Engineer: The target is a four helix bundle protein from Bacteroidota: MKIDRPYEQLPVWKNLMEFVKMIYMVTSTFPPDEKEGITRKLRNSVTDIPVFIASGVSSRISIDSKPFLQQASSALMQTETLLLISMHLSIIQASEFESFQNQILVLNDELQQLIIRIDRKFN

The starting design is an 88-residue minibinder: GAAEELAELTAILENIPNPTPEEREELFDRIERAFKKAARAEEEGGEDAEEIQAERQRLLQVLLQKFSGSSSDSTLDAAFERLEEDDD

Predicted structure:
Amino acid sequence: MKIDRPYEQLPVWKNLMEFVKMIYMVTSTFPPDEKEGITRKLRNSVTDIPVFIASGVSSRISIDSKPFLQQASSALMQTETLLLISMHLSIIQASEFESFQNQILVLNDELQQLIIRIDRKFN
Amino acid sequence: GAAEELAELTAILENIPNPTPEEREELFDRIERAFKKAARAEEEGGEDAEEIQAERQRLLQVLLQKFSGSSSDSTLDAAFERLEEDDD
């Protein structure tokens, strides 16, 4: 039986898992010669996001969660930059980039709201 | 075939106005599986590879638009409250 972990209760977690799947689906359409290039970079960056969240919210939320959530936000911005590069290289369309950017905006807002709440409770 | 399956999923996605969380998860899983199958078929380079690529890109665009920008602030408050319950 699966054990439910604390970070899985965060609303950002379900949205993030869908986002990770979408990045994997879109990068499956990338040119094969990018397999060790931008495809790998995108997949590494996007999977780092939930790993950082899990590290910060492994048992409970505390002031020690904040640096990990900041690292998750940084990895999210790195993912956006790699998607922007993909658009400028004509690997994805502008409409695809804009849709990803809207999702990233929502995800990042959720991360920042967590950080704000941590600051208010523990500072 | 793969192209027909992708087109069916696109139509389902376009015509479902407000999926429940369970319907959303099930639909996403179906799309992901169909996407992986189509990507393999496209890589093999059969006669219908261009049609499969077009349908796959169309489905991706609809998927991104359908699931873009959805979030609830009230669920975040509830989750934070549960996770901050400790003895400090």

Where do they meet?

Analyst: Binder helices 2 and 3 cover the target's Met22, Met25 and Val26, a nonpolar patch bordered by Glu18 and Lys21. A loop leads on to helix 4 and the tail, which lie against the target's Pro11, Ile61, Arg117 and their neighbours. The structures and the changes in binding all come from computer predictions, not measurements.

Engineer: With the start as our working design, what do E32R in helix 2 and D86N in the tail do?

Analyst: Predicted affinity decreases sharply. The original acids form salt bridges with the target's Lys21 and Arg60, respectively. Both bridges become impossible, and arginine may repel Lys21, but the mutant has no reliable pose to confirm that.

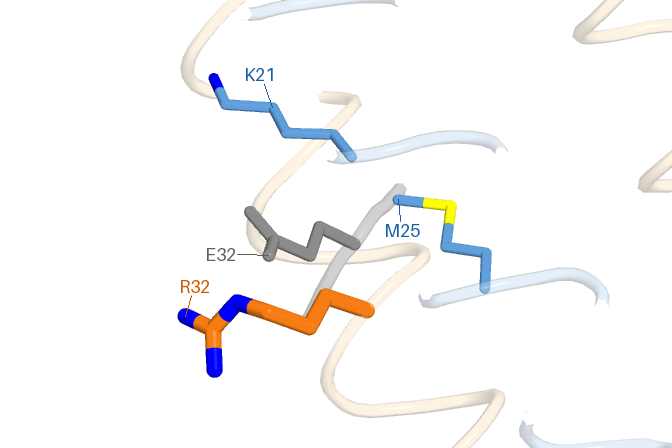
E32R beside target Lys21 and Met25, with the old side chain gray, the new one orange and target residues blue. Each close-up shows one of several predicted models, with close polar atoms joined by dashes; the discussion ignores those that don't recur across predictions.

Engineer: What about F35L in helix 2 with R82V in helix 4?

Analyst: The modelled interaction gets weaker. Binder Phe35 rests on target Met25, and binder Arg82 hydrogen-bonds to target Gln9. Valine's side chain cannot make that bond, though with the mutant's placement uncertain, neither replacement can be singled out.

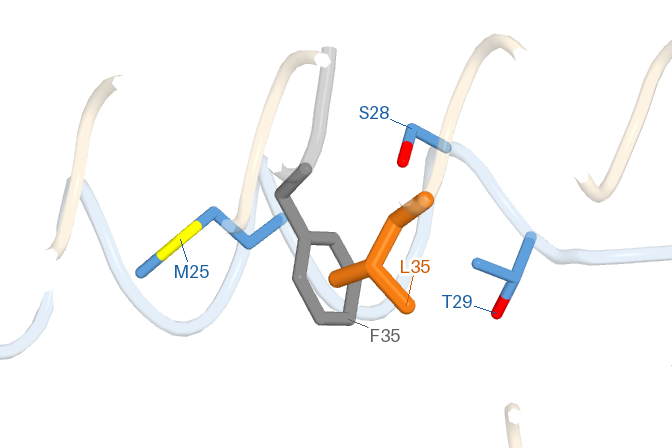
F35L near target Met25, Ser28 and Thr29.

Engineer: And R56Q in helix 3 with T75W in helix 4?

Analyst: Predicted affinity decreases. The original residues lie against the target's Thr29 and Pro11, respectively. Glutamine has less reach than arginine, and tryptophan may be too bulky, but no dependable structure emerges to test either idea.

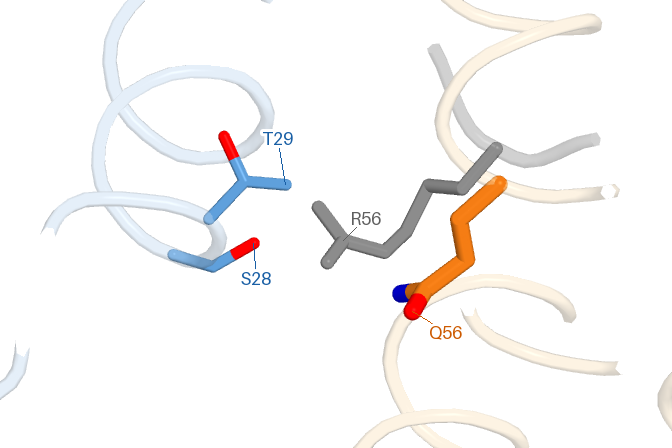
R56Q beside target Ser28 and Thr29.

Engineer: How does L76S in helix 4 fare with D86Q?

Analyst: Predicted affinity is about the same. Binder Leu76 fits among target Pro11, Gln113, Leu114 and Arg117, whereas serine only grazes Pro11 and Arg117. At binder position 86, glutamine trades the salt bridge for contact with target Pro6 and hydrogen bonds to the target backbone at Val57 and Ser59. Gains may offset losses, and the working design stays.

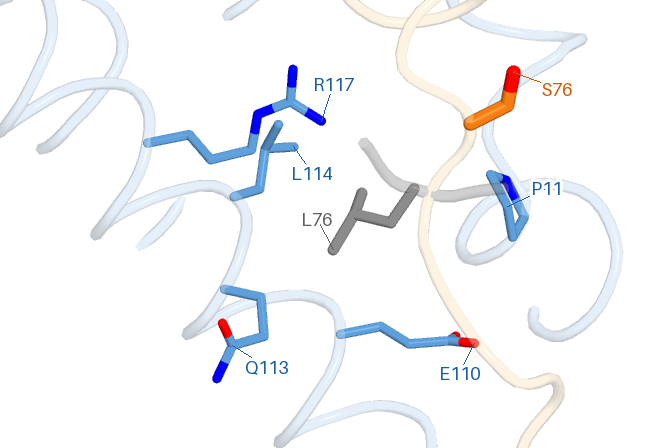
L76S among target Pro11, Glu110, Gln113, Leu114 and Arg117.

Engineer: Suppose L64N in helix 3 comes with D86W.

Analyst: That weakens the modelled interaction. Binder Leu64 sits against target Met22, Glu96, Ser99 and Phe100. Asparagine offers less nonpolar surface, while tryptophan gives up the charge pairing with target Arg60. Either could matter, as the mutant cannot be placed with confidence.

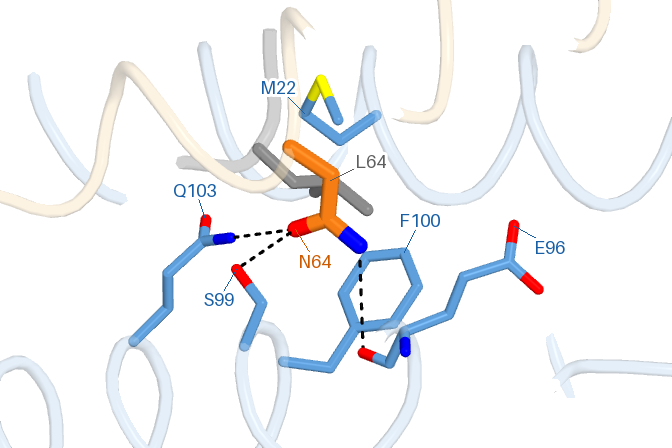
L64N among target Met22, Glu96, Ser99 and Phe100.

Engineer: What follows from F35I plus F80W in helix 4?

Analyst: Little changes in predicted affinity, so neither is kept. Isoleucine retains the contact with target Met25. Tryptophan, like phenylalanine, covers target Ile61, Arg117 and Ile118, and adds Leu114, although binder Leu83 loses its backbone hydrogen bond to Ile61. Both sites seem to accept these hydrophobic alternatives.

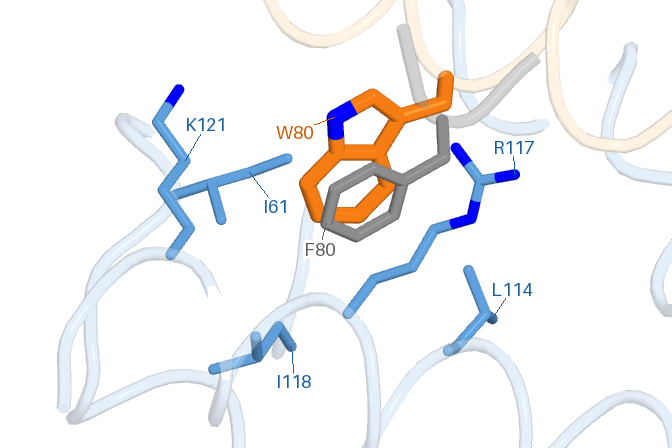
F80W with target Ile61, Leu114, Arg117 and Ile118.

Engineer: Consider A39D in helix 2 and E84A in the tail.

Analyst: Predicted affinity increases, and this mutant becomes the working design. Binder Ala39 only brushes target Ser28, and aspartate finds no lasting partner. Binder Ala84 still touches target Lys121 but gives up glutamate's salt bridge. Elsewhere, binder Gln57 gains packing and a hydrogen bond with target Thr29, while other contacts lapse. The contacts do not clearly explain the improvement.

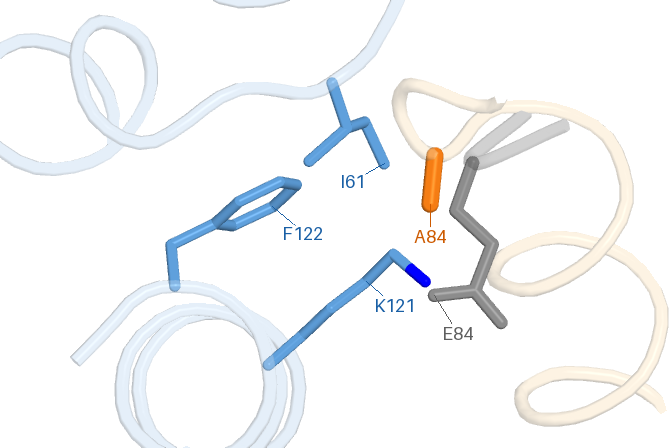
E84A near target Ile61, Lys121 and Phe122.

Engineer: From there, what about L60F in helix 3 with A84M?

Analyst: The modelled interaction gets weaker. Binder Leu60 touches target Val26, and phenylalanine adds Met22, Met25 and Phe100. Methionine reaches beyond target Lys121 to Ile61 and Phe122. However, binder Gln57 and Leu64 lose hydrogen bonds to the target, so the added bulk may unsettle neighbouring contacts.

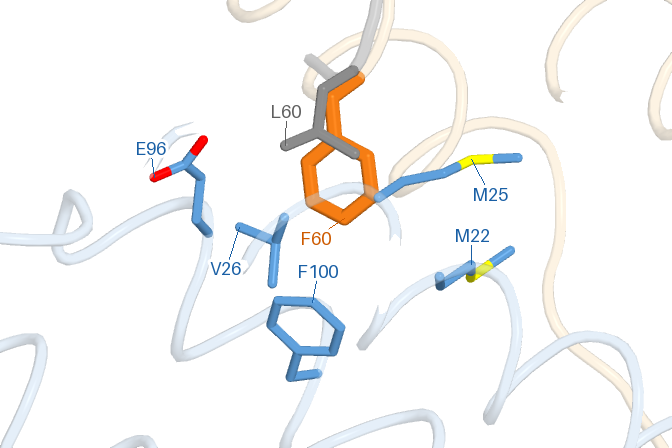
L60F among target Met22, Met25, Val26 and Phe100.

Engineer: And L64Y with D86H?

Analyst: Predicted affinity holds roughly level, and the working design stands. Tyrosine keeps leucine's neighbours and adds a hydrogen bond to target Glu96, while histidine scarcely reaches target Arg60. The new bond might balance the lost salt bridge.

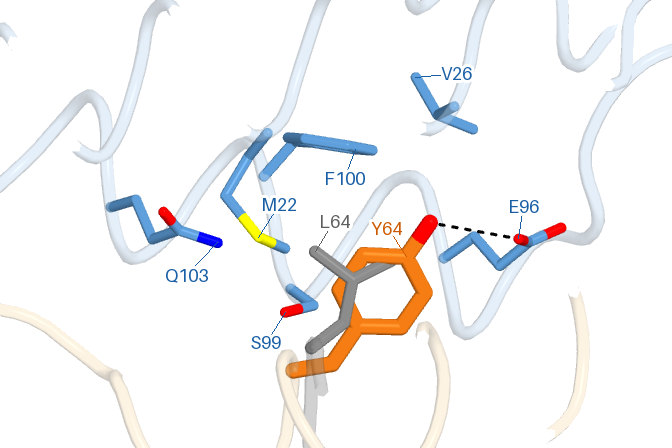
L64Y with target Met22, Glu96, Ser99 and Phe100.

Engineer: What does Q53E in helix 3 do alone?

Analyst: It leaves the modelled interaction much as it is, and is not adopted. Both side chains merely skim target Thr29, so the new charge has no evident partner.

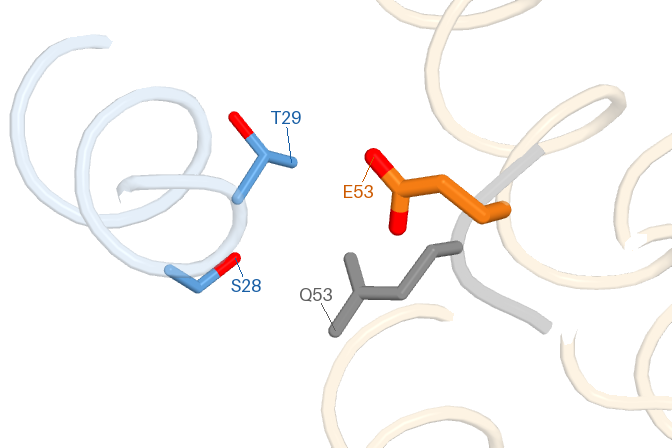
Q53E beside target Ser28 and Thr29.

Engineer: And L63A, in the same helix?

Analyst: There is no clear change in predicted affinity. Leucine lies on target Met22 and Met25, while alanine hardly meets Met22. New contacts, including a salt bridge from binder Glu25 to target Lys14, may compensate. The working design keeps leucine.

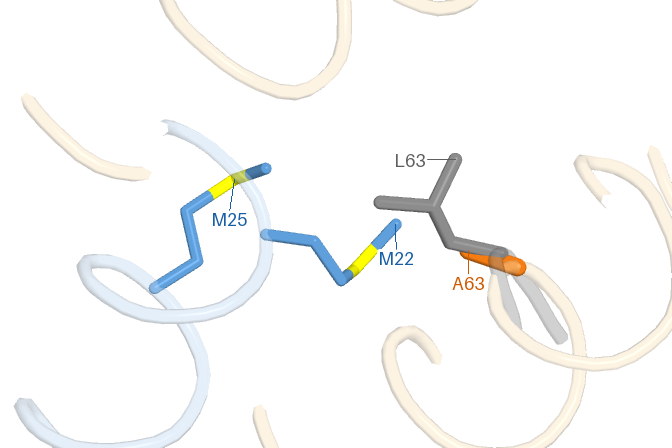
L63A beside target Met22 and Met25.

Engineer: How about F28H in helix 2 with E85Q in the tail?

Analyst: The modelled interaction gets much weaker. Binder Phe28 lies across target Glu18, Lys21 and Met22, while binder Glu85 touches target Phe122 and pairs backbones with Ile61. Polar histidine plausibly suits methionine and the carbon stems of those charged residues poorly. The mutant's pose is unresolved, though, and E85Q may contribute.

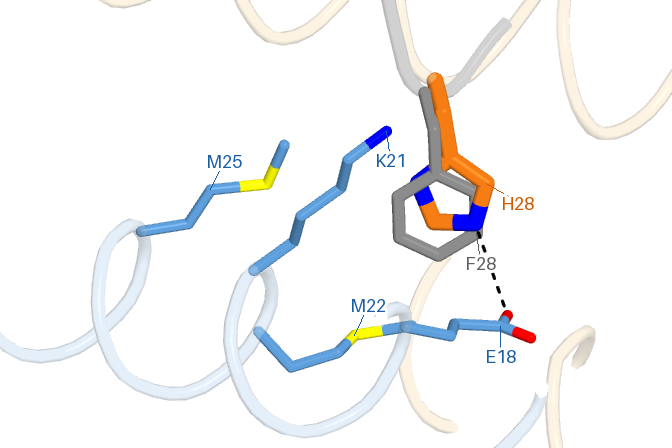
F28H with target Glu18, Lys21, Met22 and Met25.

Engineer: What happens with G69M, in the loop after helix 3?

Analyst: Predicted affinity increases greatly, giving a new working design. Glycine makes only glancing contact with target Asn102, Gln103 and Val106. Methionine settles against target Asn15, Gln103, Val106 and Leu107. This lone replacement earns the credit, probably because a flexible hydrophobic side chain fills space that glycine leaves empty.

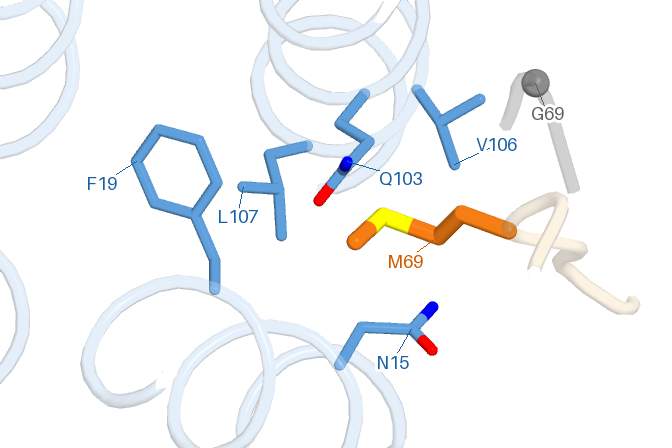
G69M, with the old binder laid onto the new pose, among target Asn15, Phe19, Gln103, Val106 and Leu107.

Engineer: And R56L on that design?

Analyst: A large decrease in predicted affinity follows. Arginine leans on target Thr29, whereas leucine makes no consistent contact. Binder Gln53 also loses its hydrogen bond to that threonine's backbone. Arginine's length or charge may help at this edge, which would fit the R56Q mutant too.

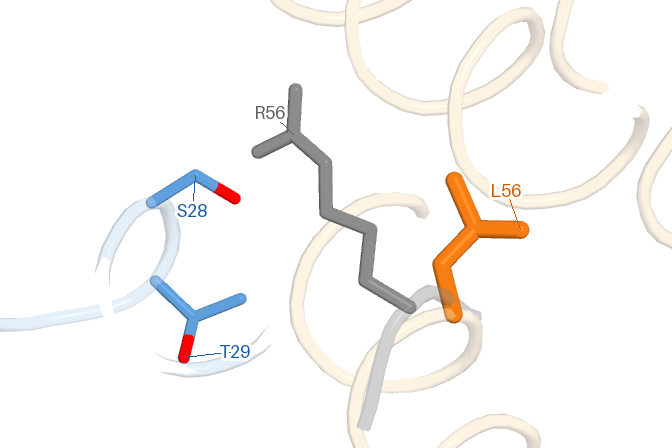
R56L near target Ser28 and Thr29.

Engineer: What do F28I and E32F do together in helix 2?

Analyst: The modelled interaction gets stronger, and both enter the working design. Binder Ile28 keeps target Glu18 and Met22 but releases Lys21 and Met25. Binder Phe32 now covers those two, in place of glutamate's contact and salt bridge with Lys21. The pair may share the nonpolar surface more effectively, though their separate effects are unknown.

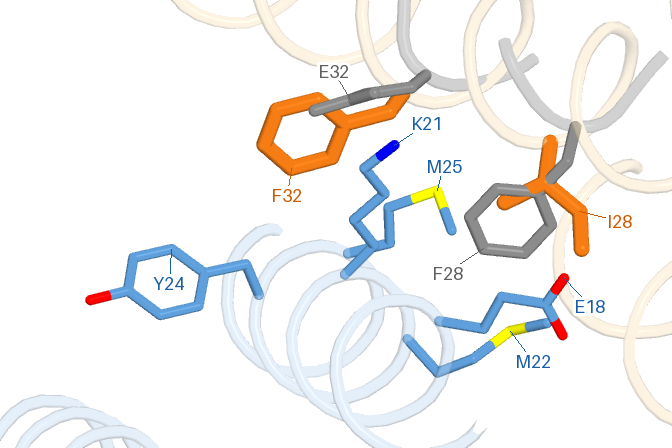
F28I and E32F with target Glu18, Lys21, Met22, Tyr24 and Met25.

Engineer: What about M69F with F80L?

Analyst: Predicted affinity decreases. In the loop, phenylalanine touches the same target residues as methionine. At binder position 80, leucine keeps target Ile61 and Arg117 but loses Leu114, Ile118 and Lys121. That suggests a cost to removing the ring, although a poorer loop fit cannot be excluded.

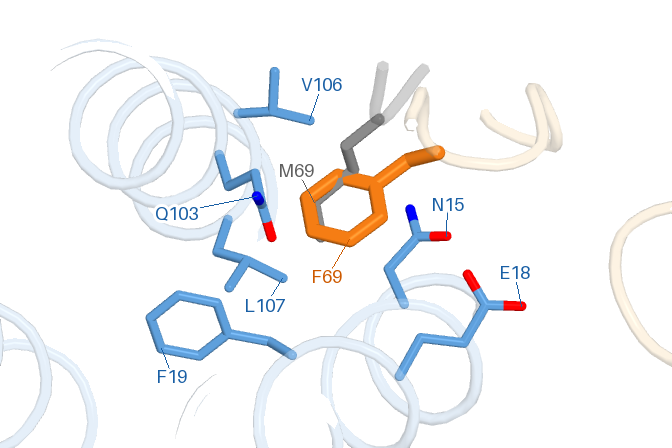
M69F among target Asn15, Gln103, Val106 and Leu107.

Engineer: How does L60W fare alongside L64N?

Analyst: The modelled interaction is about as strong as before, so neither carries forward. Tryptophan extends leucine's coverage of target Met25 and Val26 to Met22, Thr29 and Phe100, and hydrogen-bonds to Glu96. Asparagine loses the packing of binder Leu64, leaving just a hydrogen bond to target Ser99. The large ring may take over surface its neighbour vacates.

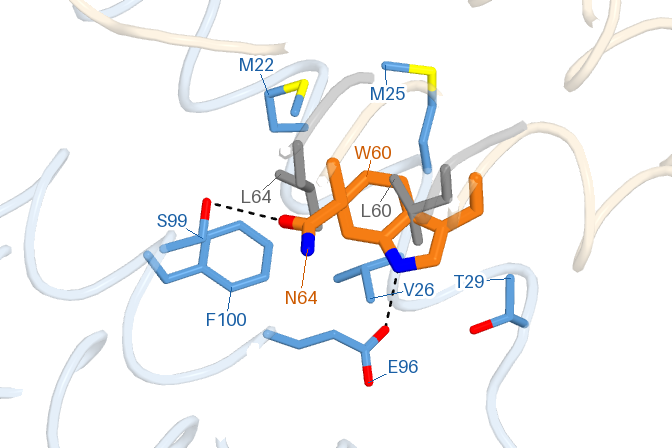
L60W and L64N with target Met22, Met25, Val26, Thr29, Glu96, Ser99 and Phe100.

Engineer: And F32L with L63V?

Analyst: Predicted affinity is essentially unchanged, and the working design stays. Leucine preserves phenylalanine's contacts with target Lys21 and Met25, and valine still meets target Met22. An aromatic ring therefore seems optional at binder position 32.

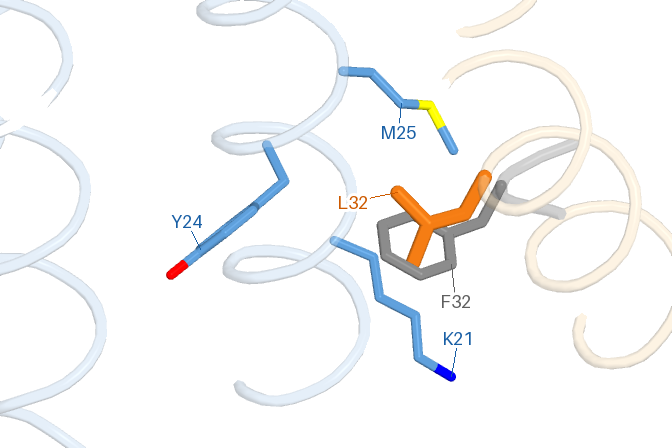
F32L beside target Lys21, Tyr24 and Met25.

Engineer: Which design comes out best overall?

Analyst: The one carrying F28I, E32F, A39D, G69M and E84A, with predicted affinity far above the start and a confidently modelled interface. Its sequence is: GAAEELAELTAILENIPNPTPEEREELIDRIFRAFKKADRAEEEGGEDAEEIQAERQRLLQVLLQKFSMSSSDSTLDAAFERLAEDDD

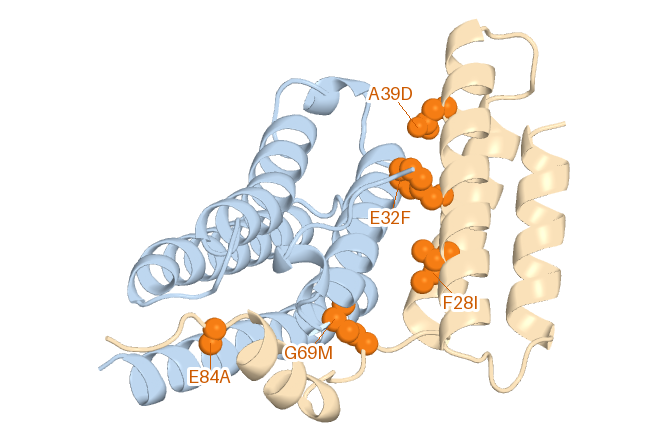
The final complex, with the target pale blue, the binder pale orange and side chains that differ from the start as orange spheres.

Engineer: So what does this target want from a binder?

Analyst: The predictions favor well-fitted hydrophobic side chains in three areas. The clearest is binder Met69, reaching toward target Val106 and Leu107. Next, nonpolar residues at binder positions 28, 32, 35, 60 and 64 cover target Met22, Met25, Val26 and Phe100. Finally, an aromatic residue at binder position 80, flanked by Leu76 and Leu83, covers the region around target Ile61 and Arg117.

At the edges, the predictions favor keeping binder Arg56, even though it shows no steady contact in the final model. Binder Arg24, Asp29 and Asp77 retain salt bridges to target Glu18, Lys21 and Arg117, while those from binder positions 32, 84 and 86 appear dispensable.

The clearest replacement to avoid is R56L. Paired replacements also argue, less directly, against a positive charge at binder position 32, histidine at 28 and a smaller side chain at 80. Enlarging positions 60 and 84 together lowers predicted affinity despite their wider contacts, so extra bulk seems to help only where the target has room for it.